# Designing a helical minibinder against FliW

How does a small protein grip a surface that is partly oily and partly charged? The bacterial flagellar assembly factor FliW poses this problem at a site where aromatic and aliphatic side chains lie among loops bearing acids and bases. A binder must cover the nonpolar groups while leaving the polar ones a partner or access to water. Every structure and binding outcome described here comes from computational prediction, not from measurement.

Target sequence: MRSEMTLGGEKVMTNTAVGAETDHKTTLKVKQKDIIRFDEGILGFPNSHSYILIPHEPGSPFAWLQSVDEDNLAFLLINPAIVKPDYVVKLPQEVTKDLKLTDVSDGLVLAIVVVPEDPRKMRMNLRAPVVINTRERLGRQVVLEDTSLEIRYPILSEEEQAKQY

The starting binder, 77 residues long: MSKLEKEIKEIIEKYYQKFEESAKNNGSEKEGMRIAFDAVDELAEKLGIGGKNLKDRKARINLFLAILSLFIELLKQ

This is the structural model for those sequences.
Amino acid sequence: MRSEMTLGGEKVMTNTAVGAETDHKTTLKVKQKDIIRFDEGILGFPNSHSYILIPHEPGSPFAWLQSVDEDNLAFLLINPAIVKPDYVVKLPQEVTKDLKLTDVSDGLVLAIVVVPEDPRKMRMNLRAPVVINTRERLGRQVVLEDTSLEIRYPILSEEEQAKQY
Amino acid sequence: MSKLEKEIKEIIEKYYQKFEESAKNNGSEKEGMRIAFDAVDELAEKLGIGGKNLKDRKARINLFLAILSLFIELLKQ
Repeated sequence: MRSEMTLGGEKVMTNTAVGAETDHKTTLKVKQKDIIRFDEGILGFPNSHSYILIPHEPGSPFAWLQSVDEDNLAFLLINPAIVKPDYVVKLPQEVTKDLKLTDVSDGLVLAIVVVPEDPRKMRMNLRAPVVINTRERLGRQVVLEDTSLEIRYPILSEEEQAKQY
Repeated sequence: MSKLEKEIKEIIEKYYQKFEESAKNNGSEKEGMRIAFDAVDELAEKLGIGGKNLKDRKARINLFLAILSLFIELLKQ
């Protein structure tokens, strides 16, 4: 395993490495410059404001949004474009201003994954994406006005959920 | 190698072959995820994490991510 967190971070966070029997991890060192501020937090967790984004693996659509304030708090995120390529986020102007988004290329849109009893039926919240200004290191969960956007959009279709033995 | 370790290795090899074939045939990333979940289902029985409780469900998601990472990494070789 190799997370590309560099030495000299403010906090050390443990990540689980594949294949470790003791589940010893590669210890992640958090740099202050890697911290993303969520001034309003995430829905249901208004008291956690400092997060880091940890890619699952190069080439994977998944990432973790790990709280720096609460060690046991992390959200699994997915790049929604790999599931729904026509997904478009129209941000209200006040959100764009609050995030200081002046260049669309600085904006990263990710969806929180919700995992039901059967993990194959994992779903993503397209109605309230996580939006990050990667240059300014500001983030916000934005509840979009388009009520047709699903809160529990299936990541795998019914056919893709079928087991293949 | 123990019996369990041999069974786990065989399951992983079986599903990696499917994952590799899918990628070589321009299969979607969602197809790759499905194959990884098939591996997880089989491994969960061997590892005793197939229950409906929250702990087992979290373990299966973590295993899914670990398997997906392994398959992506192997594909680069």

The binder meets FliW mainly through its second and third helices. Each candidate is built on the best design so far, called the template, and compared with it.

## 1. I72F

With I72F, predicted affinity is lower, so the starting design remains the template. In helix 3, I72 rests against target S60, and phenylalanine reaches target G59 as well. Elsewhere, binder R34 loses target Q164, and binder D41 loses its salt bridge to target K163. A rigid ring may fit this loop only by shifting the rest of the binder.

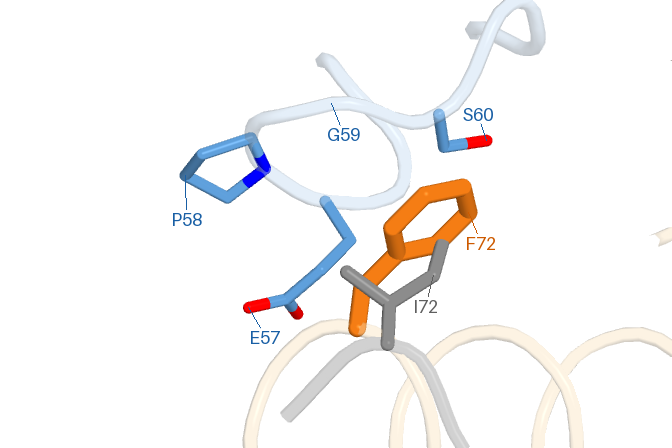
I72F beside target E57, G59 and S60, with the old side chain in gray, the new one in orange and target residues in blue. Only one of the repeated predictions is pictured each time, with dashes for its possible hydrogen bonds; the text follows the consensus of the predictions, so the two can differ.

## 2. E73K

E73K gives a better predicted binder and becomes the template. The glutamate in helix 3 sits near target E57, one negative charge beside another. Lysine lies against E57 instead, and relief of that repulsion is the likely benefit. Binder I72 now also touches E57, and binder R60 reaches target P119.

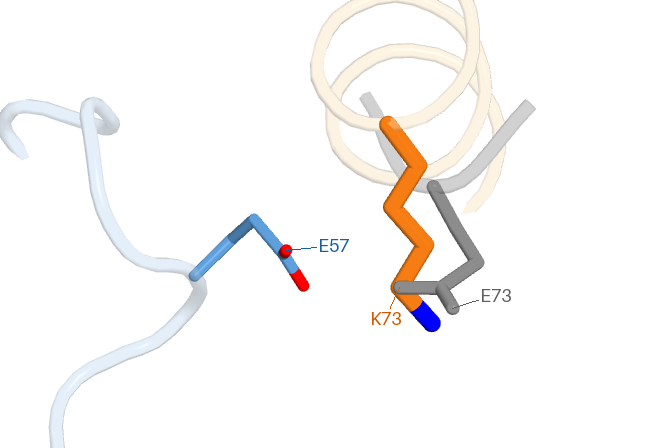
E73K and target E57.

## 3. L65N and K76L

Computed binding drops sharply with L65N and K76L, and the template stays. No reliable complex emerges to show the new contacts. In the template, L65 nestles against target H56, F62 and W64, while K76 forms a salt bridge with target E57 and a hydrogen bond to the backbone of target P58. Asparagine is poorly suited to covering aromatic rings, and leucine cannot make lysine's polar bonds, so either substitution could be responsible.

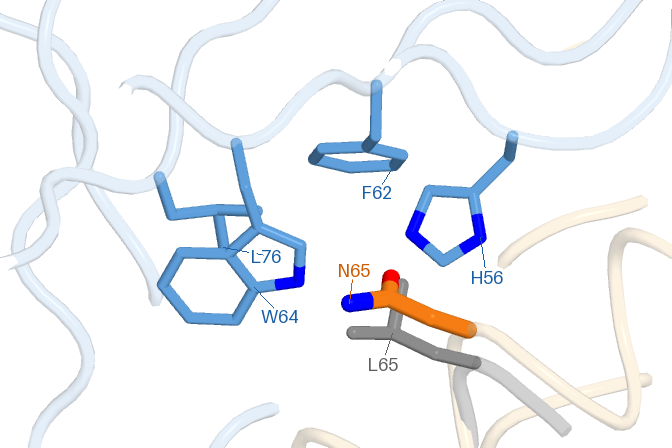
L65N among target H56, F62, W64 and L76.

## 4. V40M and I61V

Together, V40M and I61V raise predicted affinity, and both enter the template. V40 in helix 2 has no lasting contact with FliW, whereas the longer methionine reaches target P119. In helix 3, valine retains isoleucine's contacts with target V115 and P119, although binder R60 slips off P119. The pair may fit this nonpolar patch more comfortably, but their contributions cannot be separated.

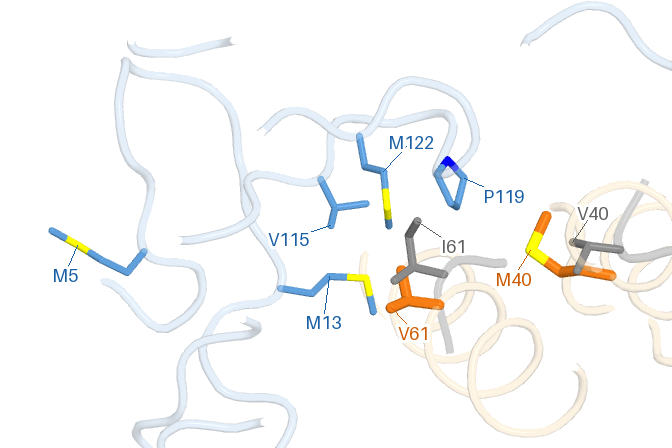
V40M and I61V near target V115, P119 and M122.

## 5. D38S

D38S makes a poorer predicted binder and is set aside. Aspartate in helix 2 forms a salt bridge with target R120; serine offers it only a hydrogen bond. Serine and binder K18 and E31 gain contacts with target Y165, while contacts with target I155 and Q164 disappear. The gains apparently cannot repay these losses and the missing charge pair.

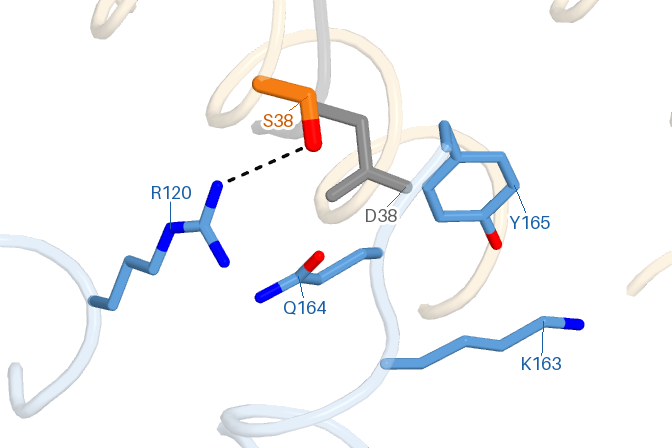
D38S with target R120, K163, Q164 and Y165.

## 6. D41E and R60K

Predicted affinity is far lower with D41E and R60K, and neither is kept. The template's D41 pairs with target R120 and K163, and its R60 donates a hydrogen bond to the backbone of target E117. The candidate has no dependable binding arrangement. Both substitutions preserve charge, which suggests that reach or hydrogen-bond geometry matters at one or both positions.

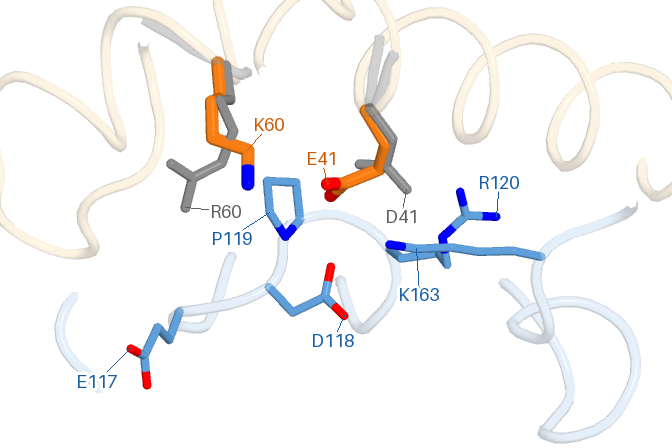
D41E and R60K, laid onto the template's pose, near target E117, R120 and K163.

## 7. F37Q and S69R

The combination of F37Q and S69R is a much poorer predicted binder, leaving the template unchanged. The model cannot place it on FliW with confidence. Binder F37 normally lies among target P119, R120, M122 and L156, a largely nonpolar setting ill suited to an amide. Binder S69 hydrogen-bonds to target E57; arginine complements that charge but may be too bulky. Either could explain the loss.

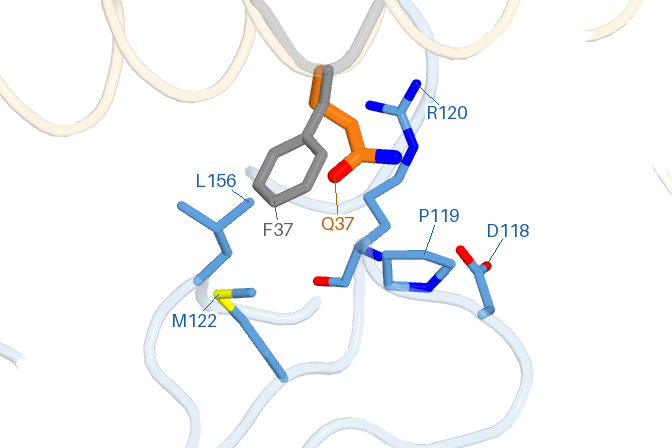
F37Q, laid onto the template's pose, with target P119, R120, M122 and L156.

## 8. S69N

Computed binding goes down with S69N, so serine stays. Asparagine trades serine's hydrogen bond to target E57 for bonds to target H56 and S60. Meanwhile, binder L65 loses its backbone hydrogen bond to H56, binder L68 leaves H56, and binder R60 releases the backbone of target E117. A larger residue here seems to disturb the seating of helix 3.

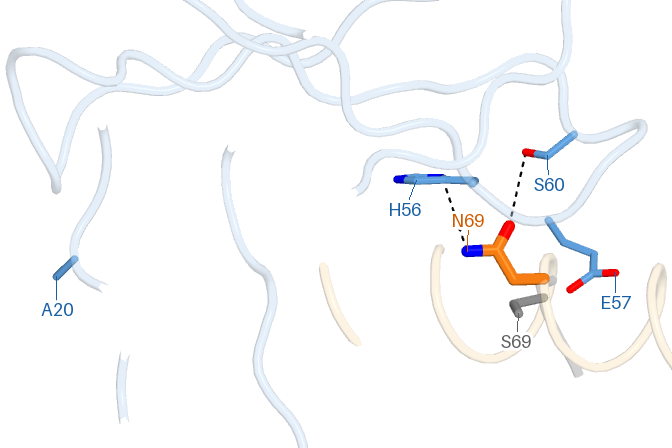
S69N beside target H56, E57 and S60.

## 9. E29Q, M33I, K58R and N62K

E29Q, M33I, K58R and N62K together yield higher predicted affinity, and all are carried forward. Binder Q29 keeps the contact with target I82 and adds a hydrogen bond to the backbone of target G59; unlike a carboxylate, an amide can donate such a bond. Binder I33 still touches target F62 but gives up methionine's contacts with target I82 and I155.

Binder position 58 makes no persistent contact before or after, and K62 drops asparagine's faint ones with target V18 and W64. Elsewhere, binder R60 regains target P119 and binder F64 reaches target M122, while binder M40 and V61 lose target P119 and V115, respectively. The new hydrogen bond is a plausible contributor, but no substitution is tested alone.

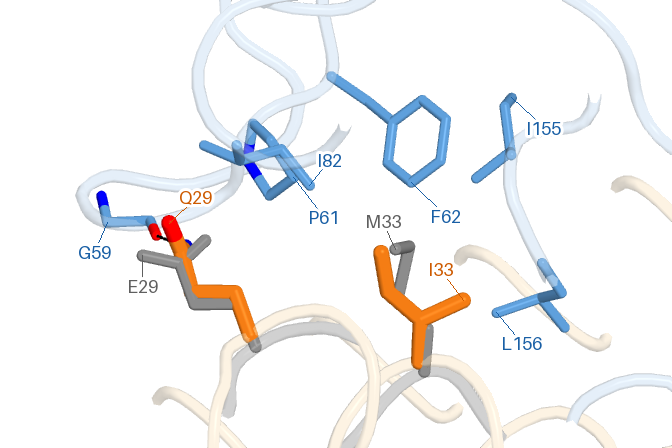
E29Q and M33I near target G59, F62, I82 and I155.

## 10. E45P and V61R

With E45P and V61R, computed binding falls steeply, and the template is retained. Binder position 45 stays clear of FliW, but proline there may distort helix 2. Arginine at 61 gives up valine's contact with target P119, touches target V115 and M122, and forms a salt bridge with target E21. That bridge may not offset a strained helix or the cost of placing charge among nonpolar groups.

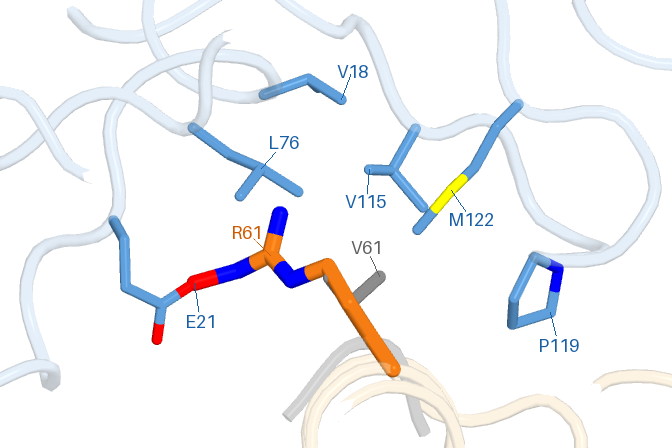
V61R with target E21, V115, P119 and M122.

## 11. L68Y

L68Y lowers predicted affinity and is not adopted. Leucine in helix 3 lies against target H56 and F62, and tyrosine extends to target S60 and P61 too. However, binder R57 loses target P116, and binder F64 loses target M122. The bigger ring may win local contact at the expense of the fit farther along the helix.

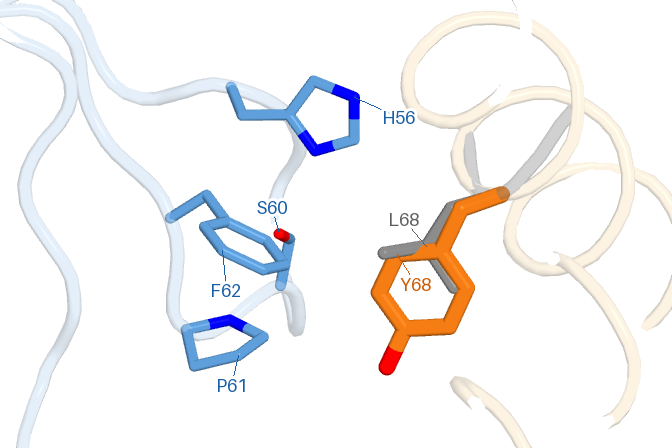
L68Y against target H56, S60, P61 and F62.

## 12. K52R and I72V

A candidate carrying K52R and I72V is a poorer predicted binder, so both are dropped. In the binder's loop, arginine turns lysine's simple contact with target E117 into a salt bridge. Valine at 72 keeps target E57 but touches target G59 in place of S60. The smaller side chain may fit this loop less well, though the contacts do not settle the cause.

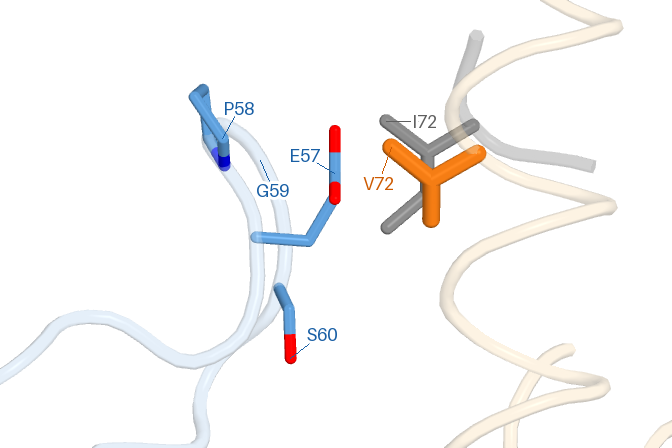
I72V beside target E57, G59 and S60.

## 13. Q29K, R34A, K62R and F64Y

Q29K, R34A, K62R and F64Y leave predicted affinity far lower, and none is retained. No credible bound structure is found. The substitutions remove the amide that bonds to target G59, cut away the arginine lying along target E160 and Q164, and add a hydroxyl to the ring that meets target F62 and M122. Binder K62 has no regular partner to lose. Any of the other changes could be costly.

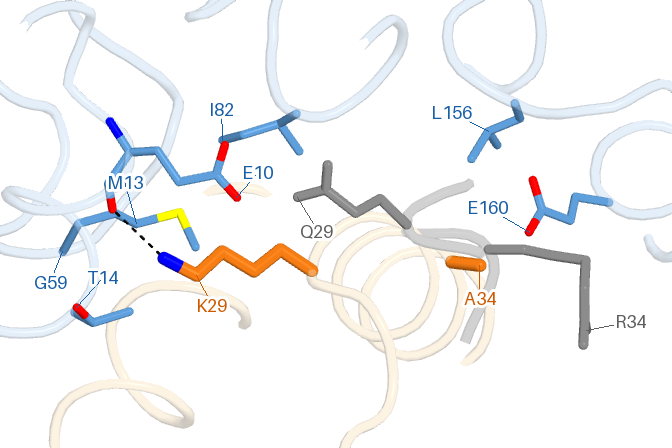
Q29K and R34A near target G59, I82, L156 and E160.

## 14. R34F, R57Q, R58E and R60E

Computed binding declines with R34F, R57Q, R58E and R60E, and the template stands. Binder F34 keeps target E160 and Q164 and spreads onto target L156, K163 and Y165. Binder Q57 retains target E117 but exchanges target P116 for K11. Binder E58 touches target M13 and approaches the similarly charged target E4, while binder E60 loses the hydrogen bond to E117's backbone. Stripping positive charge from near these acids may outweigh the extra aromatic contact.

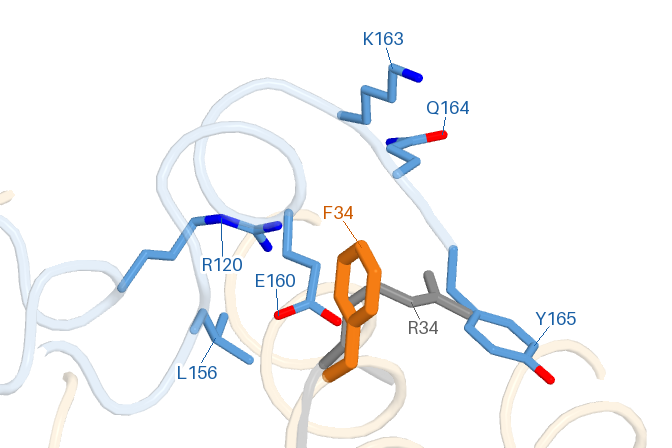
R34F with target L156, E160, K163, Q164 and Y165.

## 15. R60P

R60P alone makes a far poorer predicted binder and is discarded. Arginine bonds to the backbone of target E117 and leans on target P119; proline cannot donate that bond and only grazes P119. Binder R57 also loses E117, and binder V61 moves from P119 to target V115. Proline probably compounds the missing bond by distorting helix 3.

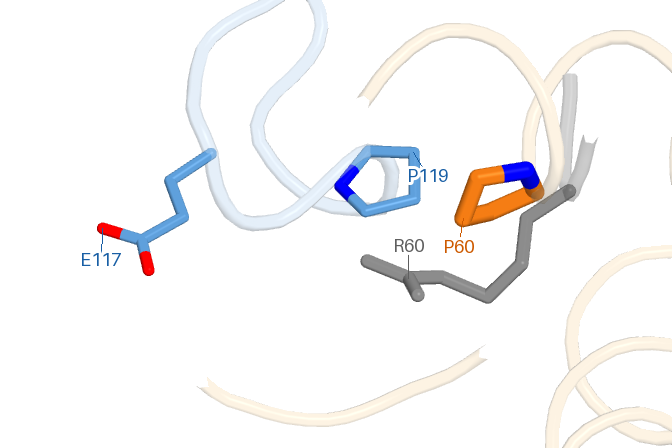
R60P near target E117 and P119.

## 16. F37L and I49L

Predicted affinity is about the same with F37L and I49L, so the template is not replaced. Leucine at 37 keeps target P119, R120 and M122, losing only L156, while nearby contacts rearrange around P119. Position 49, in the binder's loop, does not engage FliW in either form. Nonpolar bulk at 37 appears to suffice without an aromatic ring.

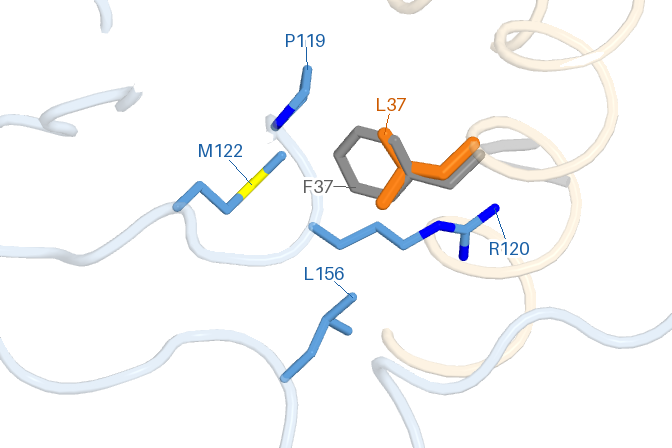
F37L among target P119, R120, M122 and L156.

## 17. I49L and R60M

Pairing I49L with R60M sends computed binding down, and neither is carried forward. Binder L49 again stays off the target. Methionine at 60 loses the hydrogen bond to target E117's backbone and merely brushes target P119. Since I49L also appears in the preceding neutral pair, R60M is the likelier cause: methionine is long but lacks arginine's charge and donor groups.

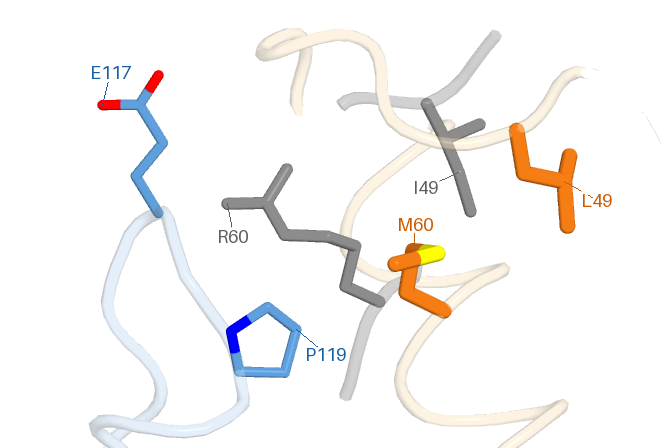
R60M and I49L, shown with target E117 and P119.

## 18. K30L, F37E, R60N and I72Y

K30L, F37E, R60N and I72Y produce a much poorer predicted binder, and the template is kept. No trustworthy complex is obtained. The candidate removes K30's salt bridge to target E160, puts an acid where F37 meets target P119 and M122, shortens the donor that reaches target E117, and brings a large ring toward target S60. Each is a plausible liability, and none can be singled out.

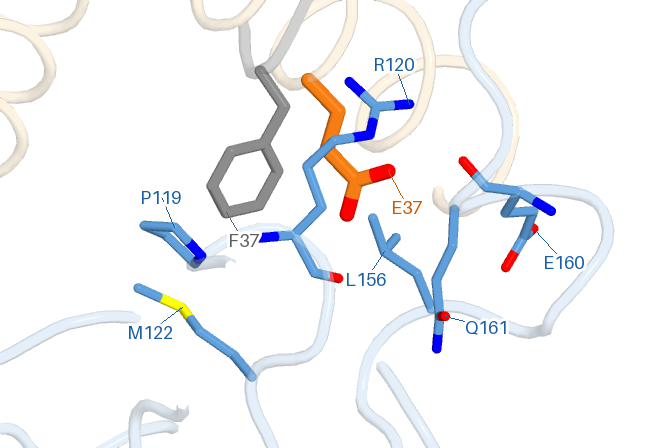
F37E, laid onto the template's pose, near target P119, R120, M122 and L156.

## What FliW asks of a binder

The best design overall is candidate 9, which carries E29Q, M33I, V40M, K58R, I61V, N62K and E73K. Its predicted affinity is far higher than that of the starting design, and its interface is modelled with confidence.

Final sequence: MSKLEKEIKEIIEKYYQKFEESAKNNGSQKEGIRIAFDAMDELAEKLGIGGKNLKDRRARVKLFLAILSLFIKLLKQ

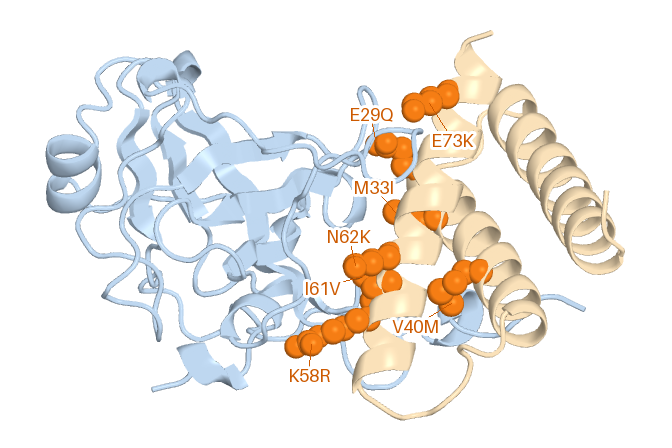
The final complex, with the target in pale blue, the binder in pale orange and side chains that differ from the start as orange spheres.

The predictions favor a nonpolar center. Binder position 37 takes phenylalanine or leucine against target P119 and M122, with valine at 61 nearby. Binder I33, F64, L65 and L68 cover target F62 and its neighbors, though several of these are changed only in combination.

Around that center, they favor well-placed polar groups: aspartates at 38 and 41 facing target R120 and K163, lysine at 30 facing target E160, and lysines at 73 and 76 near target E57. Arginine at 60 and glutamine at 29 supply hydrogen bonds to the target's backbone, and a small serine at 69 bonds to E57.

They disfavor an acid at 73, replacing R60, prolines within the helices, and extra bulk at 68, 69 or 72. Polar or charged residues at 37, 61 and 65 also look best avoided, although that evidence comes from combined substitutions.